Client: The surface this nanobody covers is a patch of strands, adjoining loops and the N-terminus of ferrous iron transport protein A from Desulfovibrionaceae.

The target sequence is: MSFRKTLRTVGAGENAFVVAVDAGWKARTRLESLGIIPGVEIDVLNNGGGPLIVSVGEGRIMVERGIAEKVLVA

The starting nanobody is: EVQLVESGGGLVKPGGSLRLSCAASGFTSSNYSMAWFRQAPGKEREFVSAIILSRVTYYADSVKGRFTISRDNAKNSLYLQMNSLRAEDTAVYYCARAPRPTVDFTVSDMDYWGQGTLVTVSS

Modelled complex:
């Protein structure tokens, strides 16, 4: 049984809870340095087809779509 | 040493309820994806329910609305409340842990298993 929903599919104005990061070590380390780790809430500010703009804690960051597909959310 | 110990199984009539417990030791269960699986006679072990980071819950379609997974931090324990039980729910129920947070709940994705507790739903 698999429950795969990714950050890439979260619309602007919506919130997502990070469940897992399904990425190789390099991408995982980069995401972790940005505060994108299991247990964190992310607000999606923009998702219009280019890179996602998200709010994590007090910061805003840009997440490439290929990377956003590796962030599993609920 | 990681250990998972299930309890609470038994015989119950259709429409009845049971609450299963899984006592975890050797790790903090709220930091992991935890799941219940079941295996009916002659069938493969199948996913029932999961709780991830003590917050996000998932259910197999066959048990949604009847089963509730929960957790007690003070006792480091996982629970499965089973209501409106049916004959089809008869199985050995297993508690399991994933090695890291995951949304994939196959048998091979789990790294530790309990011994199982038998639930029999019969008239």
């Amino acid at each position: 049984m698999s429950f795969r929903k990714t950050l890439r599919t979260v619309g602007a104005g919506e919130n997502a809870f990070v469940v897992a990061v399904d990425a190789g070590w390099k991408a995982r380390t980069r995401l972790e340095s940005l505060g994108i780790i299991p247990g964190v809430e992310i607000d999606v500010l923009n998702n219009g087809g280019g890179p996602l703009i998200v709010s994590v804690g007090e910061g805003r960051i840009m997440v490439e779509r290929g990377i956003a597909e590796k962030v599993l959310v609920a | 040493e990681v250990q998972l110990v299930e309890s609470g199984g038994g015989l119950v009539k259709p429409g009845g309820s049971l609450r299963l417990s899984c006592a975890a030791s050797g790790f903090t269960s709220s930091n992991y994806s935890m799941a219940w699986f079941r295996q009916a006679p002659g069938k493969e072990r199948e996913f029932v329910s999961a709780i991830i980071l003590s917050r996000v819950t998932y259910y197999a379609d066959s048990v949604k609305g009847r089963f509730t997974i929960s957790r007690d931090n003070a006792k480091n324990s996982l629970y499965l409340q089973m209501n409106s039980l049916r004959a089809e729910d008869t199985a050995v129920y297993y508690c399991a842990r994933a090695p890291r947070p995951t949304v994939d709940f196959t048998v091979s994705d789990m790294d530790y298993w309990g011994q199982g507790t038998l639930v029999t739903v019969s008239s």

Consultant: All structures here, and all gains, losses and ties, are computed rather than measured. Numbering runs sequentially along each chain, without an antibody scheme. Each variant makes replacements in the incumbent, the best binder so far.

Client: Binder V103, in CDR3, rests against target F3, V19 and L72 and pairs backbones with F3. Is V103T favourable for binding?

Consultant: It is predicted to be neutral, so the start stays. Threonine keeps the same contacts, probably because it shares valine's branched shape.

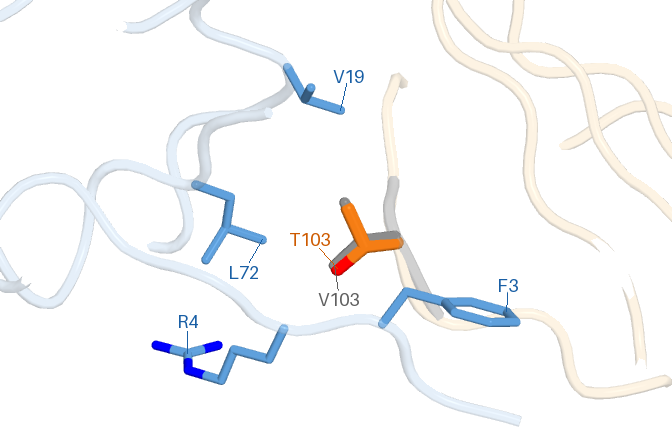
V103T beside target F3, R4, V19 and L72, with the old side chain gray, the new one orange and target residues blue. These views use one predicted model apiece and draw its polar contacts as dashes; the description keeps to bonds found in a majority of the models.

Client: T106, in CDR3, only grazes target M1. True or false: T106E binds less tightly than the incumbent.

Consultant: False; predicted binding is roughly equal, and the incumbent stands. Glutamate hydrogen-bonds to the M1 backbone, but binder V103 loses target L72, perhaps cancelling the benefit.

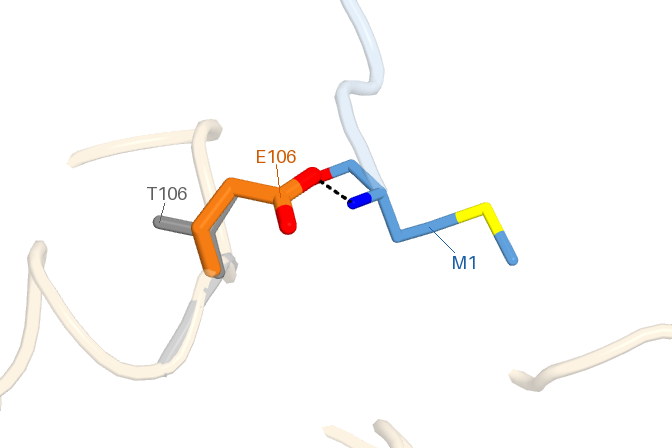
T106E beside target M1.

Client: R100, in CDR3, sits near the similarly positive target R28. What would you anticipate from R100E?

Consultant: Essentially no predicted change, so R100 stays. Removing the repulsion might help, but glutamate finds no lasting partner, and binder V103 again loses target L72.

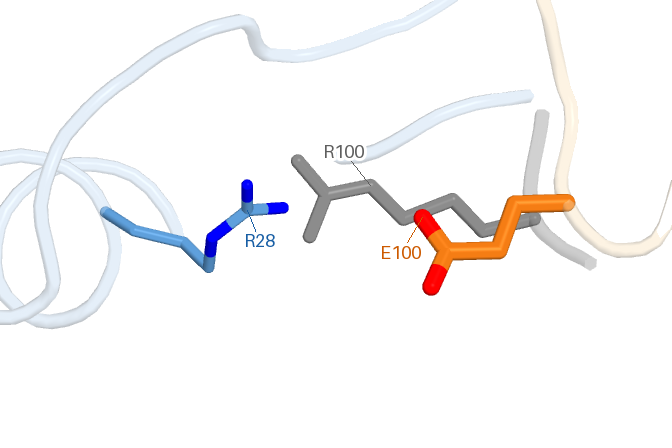
R100E beside target R28.

Client: In CDR2, I52 touches target V19, while S54 has no stable contact. Is I52V/S54G/T106E a favourable combination?

Consultant: Yes, it is predicted to bind better and becomes the incumbent. V52 keeps target V19, binder V56 now reaches it too, and E106 bonds to the target M1 backbone. Smaller residues may let CDR2 settle closer, though this variant cannot apportion the credit.

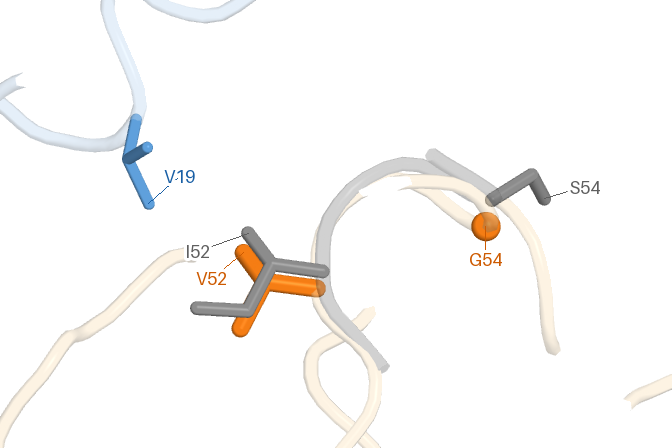
I52V/S54G beside target V19.

Client: Binder R55 lies on target F17 and forms a salt bridge with E41; binder V56 covers target F17, V19 and A74. True or false: R55L/V56M/E106T weakens binding.

Consultant: True, by a wide predicted margin. No reliable bound arrangement emerges. Leucine cannot form the salt bridge, a plausible cause, but the other replacements may contribute.

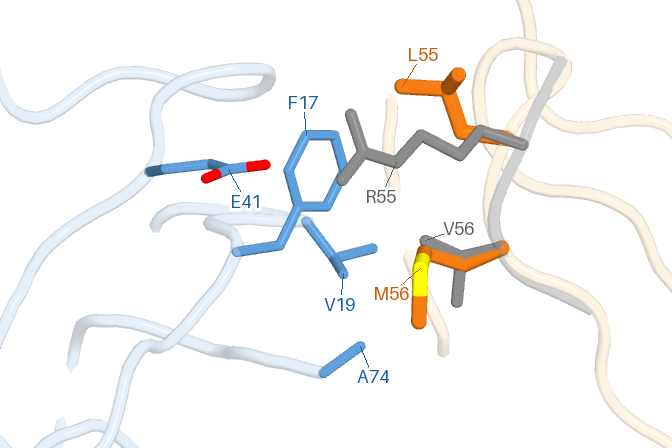
R55L/V56M laid onto the incumbent's pose, with target F17, V19, E41 and A74.

Client: Y32, in CDR1, makes no consistent target contact. What do you expect from Y32D?

Consultant: A predicted improvement, and it is carried forward. Aspartate makes no consistent contact either, so the contacts leave this gain unexplained.

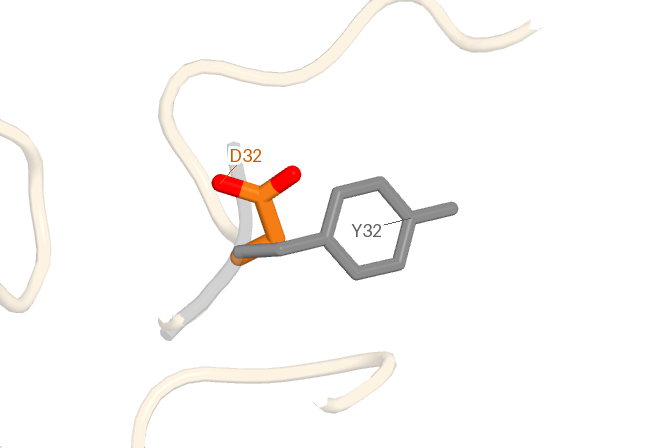
Y32D, with no target residue close enough to draw.

Client: Y58, in CDR2, leans on target F3. Could you say whether Y58M is favourable?

Consultant: It is strongly unfavourable in the prediction, with no dependable placement on the target. Flexible methionine may be a poor substitute for a flat ring against F3.

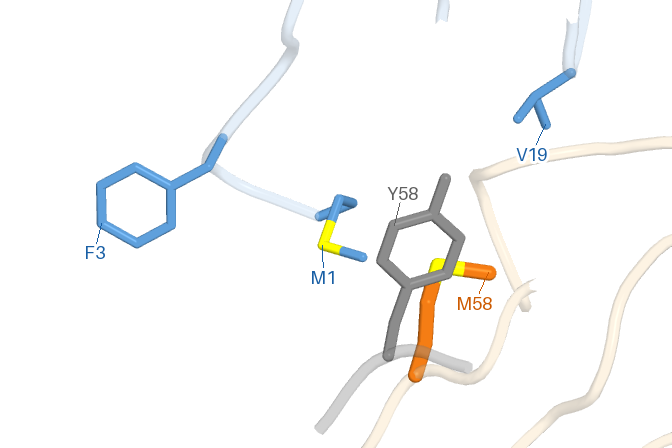
Y58M beside target M1, F3 and V19.

Client: Binder L53 touches target F17, V19 and P38. Binder F105 pairs backbones with target M1 and, like Y58, touches target F3. True or false: L53Q/Y58L/F105Y binds less tightly.

Consultant: True, predicted binding falls sharply, and the binder's placement is uncertain. Disturbing three hydrophobic contacts together is a likely reason, though no single replacement can be blamed.

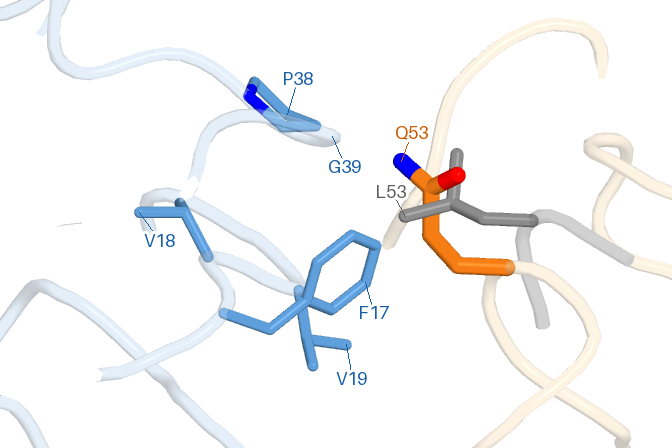
L53Q beside target F17, V18, V19, P38 and G39.

Client: What would you anticipate from L53I alone, at that contact with target F17, V19 and P38?

Consultant: A large predicted decline, without a convincing complex. Isoleucine is similarly hydrophobic but branches nearer the backbone, which suggests that shape matters here.

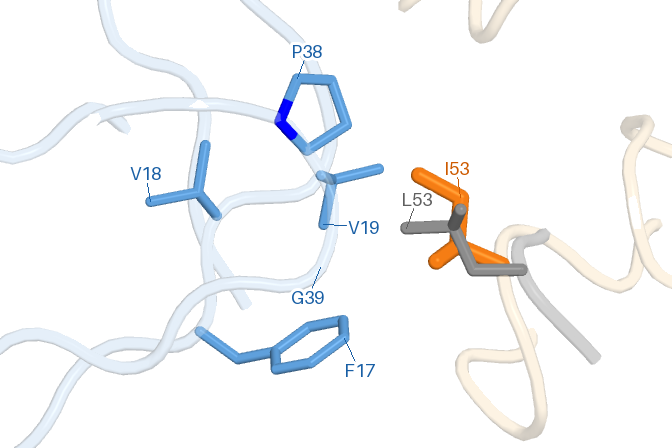
L53I laid onto the incumbent's pose, with target F17, V18, V19, P38 and G39.

Client: Binder Y59 brushes target F3, D104 hydrogen-bonds to target S2, and F105 holds target M1 and F3. Is Y59I/D104Q/F105I favourable?

Consultant: No, computed binding is far worse. I105 keeps its contacts, but I59 has no steady one, Q104 merely skims target M1 and S2, and binder V52 loses target V19. The missing hydrogen bond may be part of the cost.

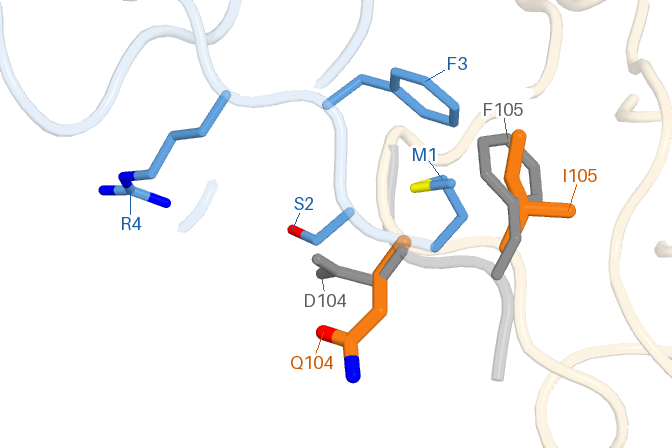
D104Q/F105I beside target M1, S2, F3 and R4.

Client: Binder V103 still sits against target F3, V19 and L72. True or false: V103T weakens the present incumbent.

Consultant: False; it is predicted to bind more tightly and is kept. Threonine preserves those contacts and adds a hydrogen bond to the F3 backbone. That bond is absent from the first V103T variant, so the intervening replacements may help position the hydroxyl.

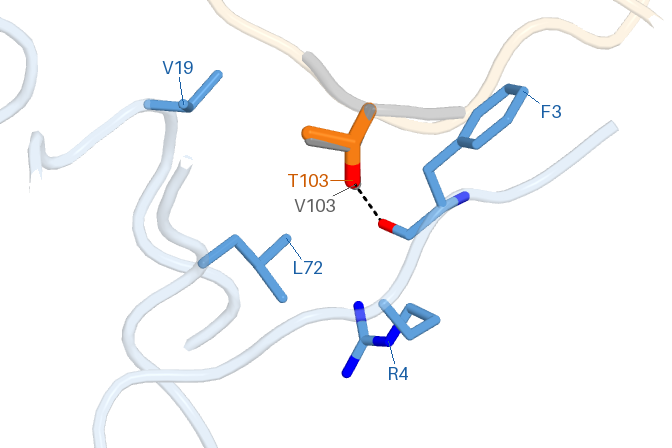
V103T beside target F3, R4, V19 and L72.

Client: Binder V52 touches target V19. What do you expect from reverting it with V52I?

Consultant: A steep drop in predicted binding. Isoleucine still touches V19, so the contacts alone don't explain it. Its extra carbon may crowd the site, which would fit a role for valine in the gain from I52V/S54G/T106E.

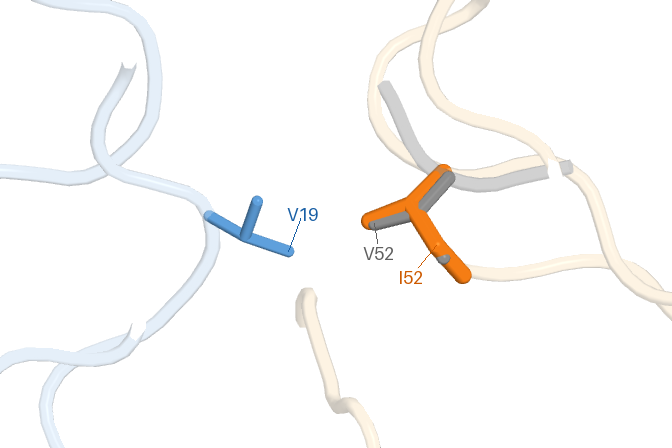
V52I beside target V19.

Client: Binder E106 hydrogen-bonds to the target M1 backbone. Is E106D a favourable change?

Consultant: It is predicted to be neither helpful nor harmful, so E106 stays. Aspartate makes the same bond, suggesting that either length reaches.

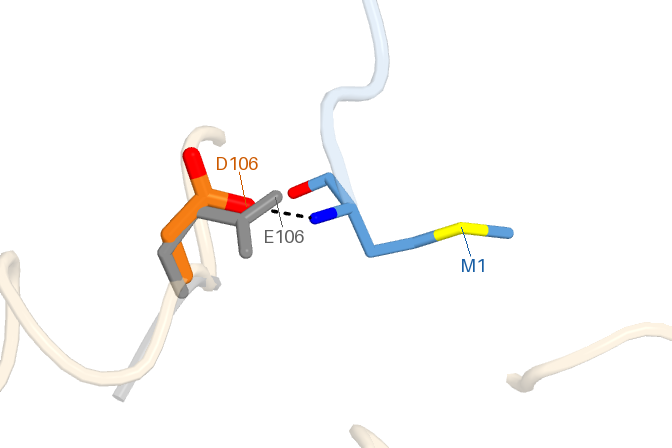
E106D beside target M1.

Client: Binder F105 lies against target F3 and pairs backbones with M1. True or false: F105Y alone binds less tightly.

Consultant: True, modelled binding is weaker. Both contacts persist, so the cause is unclear; the added hydroxyl may be poorly accommodated in these nonpolar surroundings.

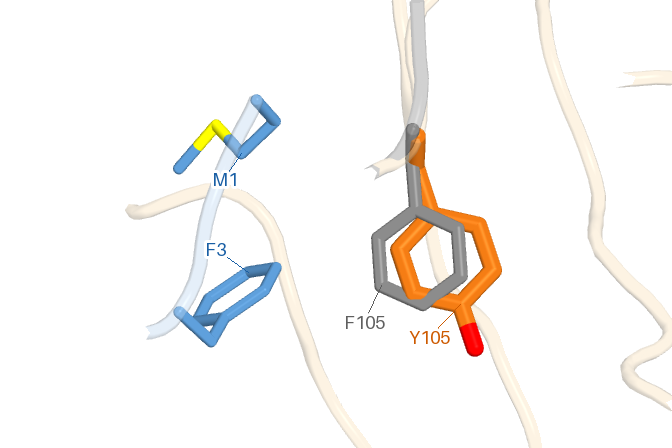
F105Y beside target M1 and F3.

Client: Binder R55 engages target F17 and E41, Y59 grazes target M1 and F3, and T103 bonds twice to target F3. What would you anticipate from R55Y/Y59M/T103L?

Consultant: A large predicted loss, with no trustworthy bound structure. The variant gives up both the arginine's charge and the threonine's hydroxyl, and either could matter, as could leucine's bulk.

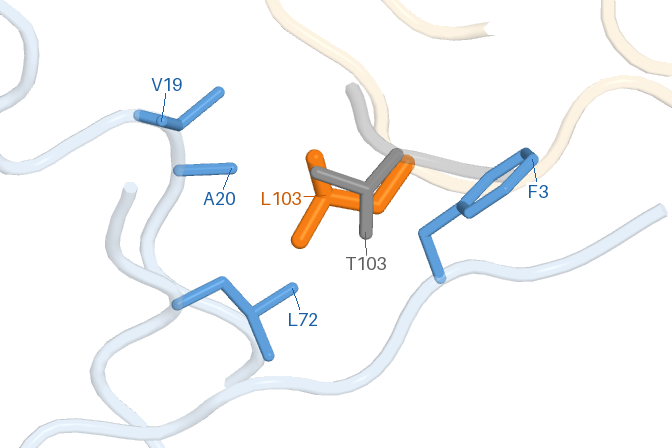
T103L laid onto the incumbent's pose, with target F3, V19, A20 and L72.

Client: Returning to binder F105 and its hold on target M1 and F3, is F105R favourable?

Consultant: No, it is predicted to be far worse, and no clear docking emerges. A flexible, charged side chain probably cannot replace a nonpolar ring against F3.

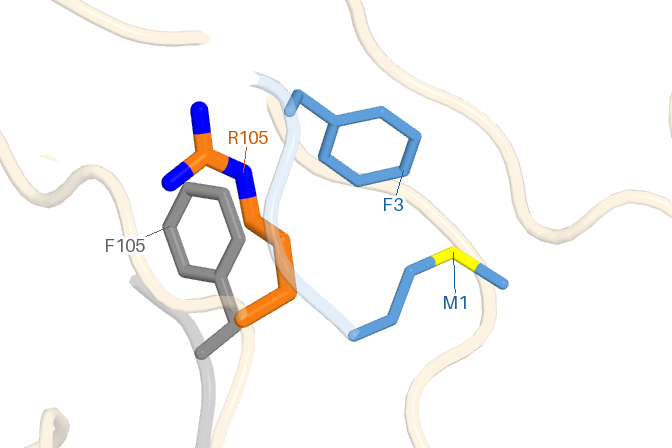
F105R beside target M1 and F3.

Client: P101, in CDR3, rests on target P38. True or false: P101E binds less tightly.

Consultant: True, much less tightly in the prediction. Glutamate keeps target P38, touches A20, bonds to the V21 backbone and forms a salt bridge with R28. Binder V52, Y58 and R55 also gain contacts, with target F3, M1 and G39 respectively. However, binder F47 loses target F3, and binder V56 loses target V19 and A74. Proline's rigidity may maintain a fit worth more than the additions.

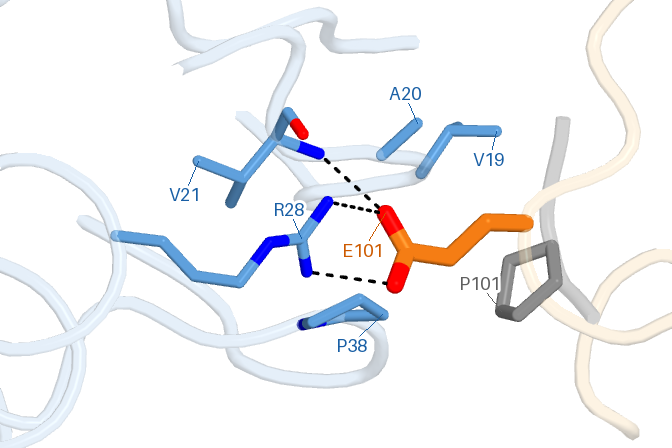
P101E beside target V19, A20, V21, R28 and P38.

Client: Binder D32 has no stable contact, L53 covers target F17, V19 and P38, and T103 bonds to target F3. What do you expect from D32Y/L53F/T103V?

Consultant: A large predicted decline. F53 adds a contact with target G39, Y32 remains unengaged, and V103 lacks the side-chain bond. Two earlier gains are undone together, so phenylalanine's own effect is unknown.

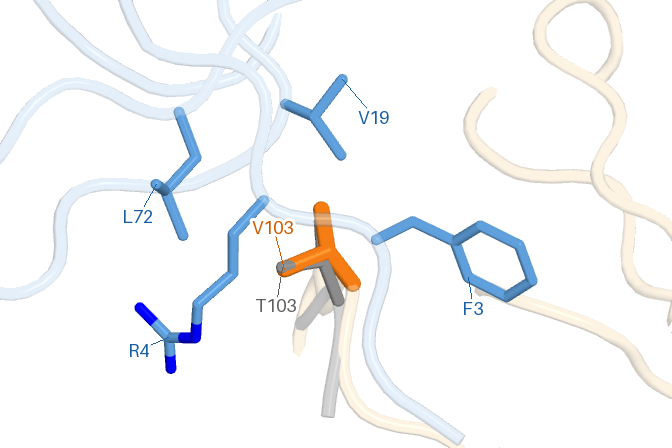
T103V beside target F3, R4, V19 and L72.

Client: Which design is best overall?

Consultant: The one carrying Y32D/I52V/S54G/V103T/T106E. It is predicted to bind far better than the start, with a confidently modelled interface.

Its sequence is: EVQLVESGGGLVKPGGSLRLSCAASGFTSSNDSMAWFRQAPGKEREFVSAIVLGRVTYYADSVKGRFTISRDNAKNSLYLQMNSLRAEDTAVYYCARAPRPTTDFEVSDMDYWGQGTLVTVSS

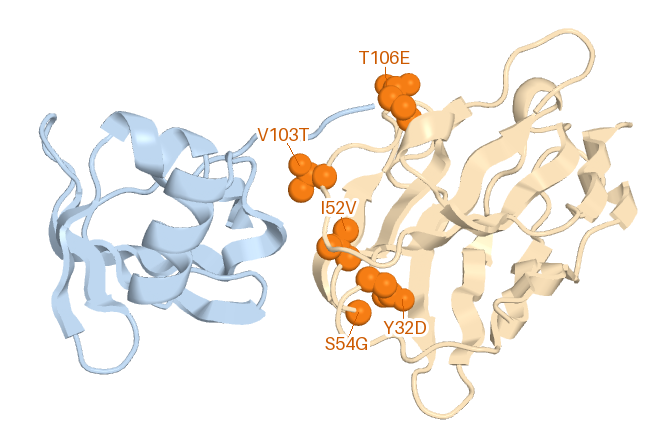
The final complex, with the target pale blue, the binder pale orange and side chains that differ from the start as orange spheres.

Client: What does this target want from a binder?

Consultant: The predictions favour aromatic rings around target F3, supplied by binder Y58, F105 and framework F47. They also favour hydrogen bonds along the target's first three residues, from the binder backbone at 103 and 105, threonine at 103, aspartate at 104 and either acidic residue at 106.

Across target F17, V19 and P38, they favour closely fitted nonpolar residues: binder V52, L53 and P101. D32 helps for reasons the contacts don't show. Binder G54, V56, D104 and the salt-bridging R55 are reasonable to keep, although their replacements come only in combinations.

The predictions argue against isoleucine at 52 or 53, losing the ring at 58, adding polarity or charge at 105, and trading the proline at 101 for glutamate, even when that brings new contacts.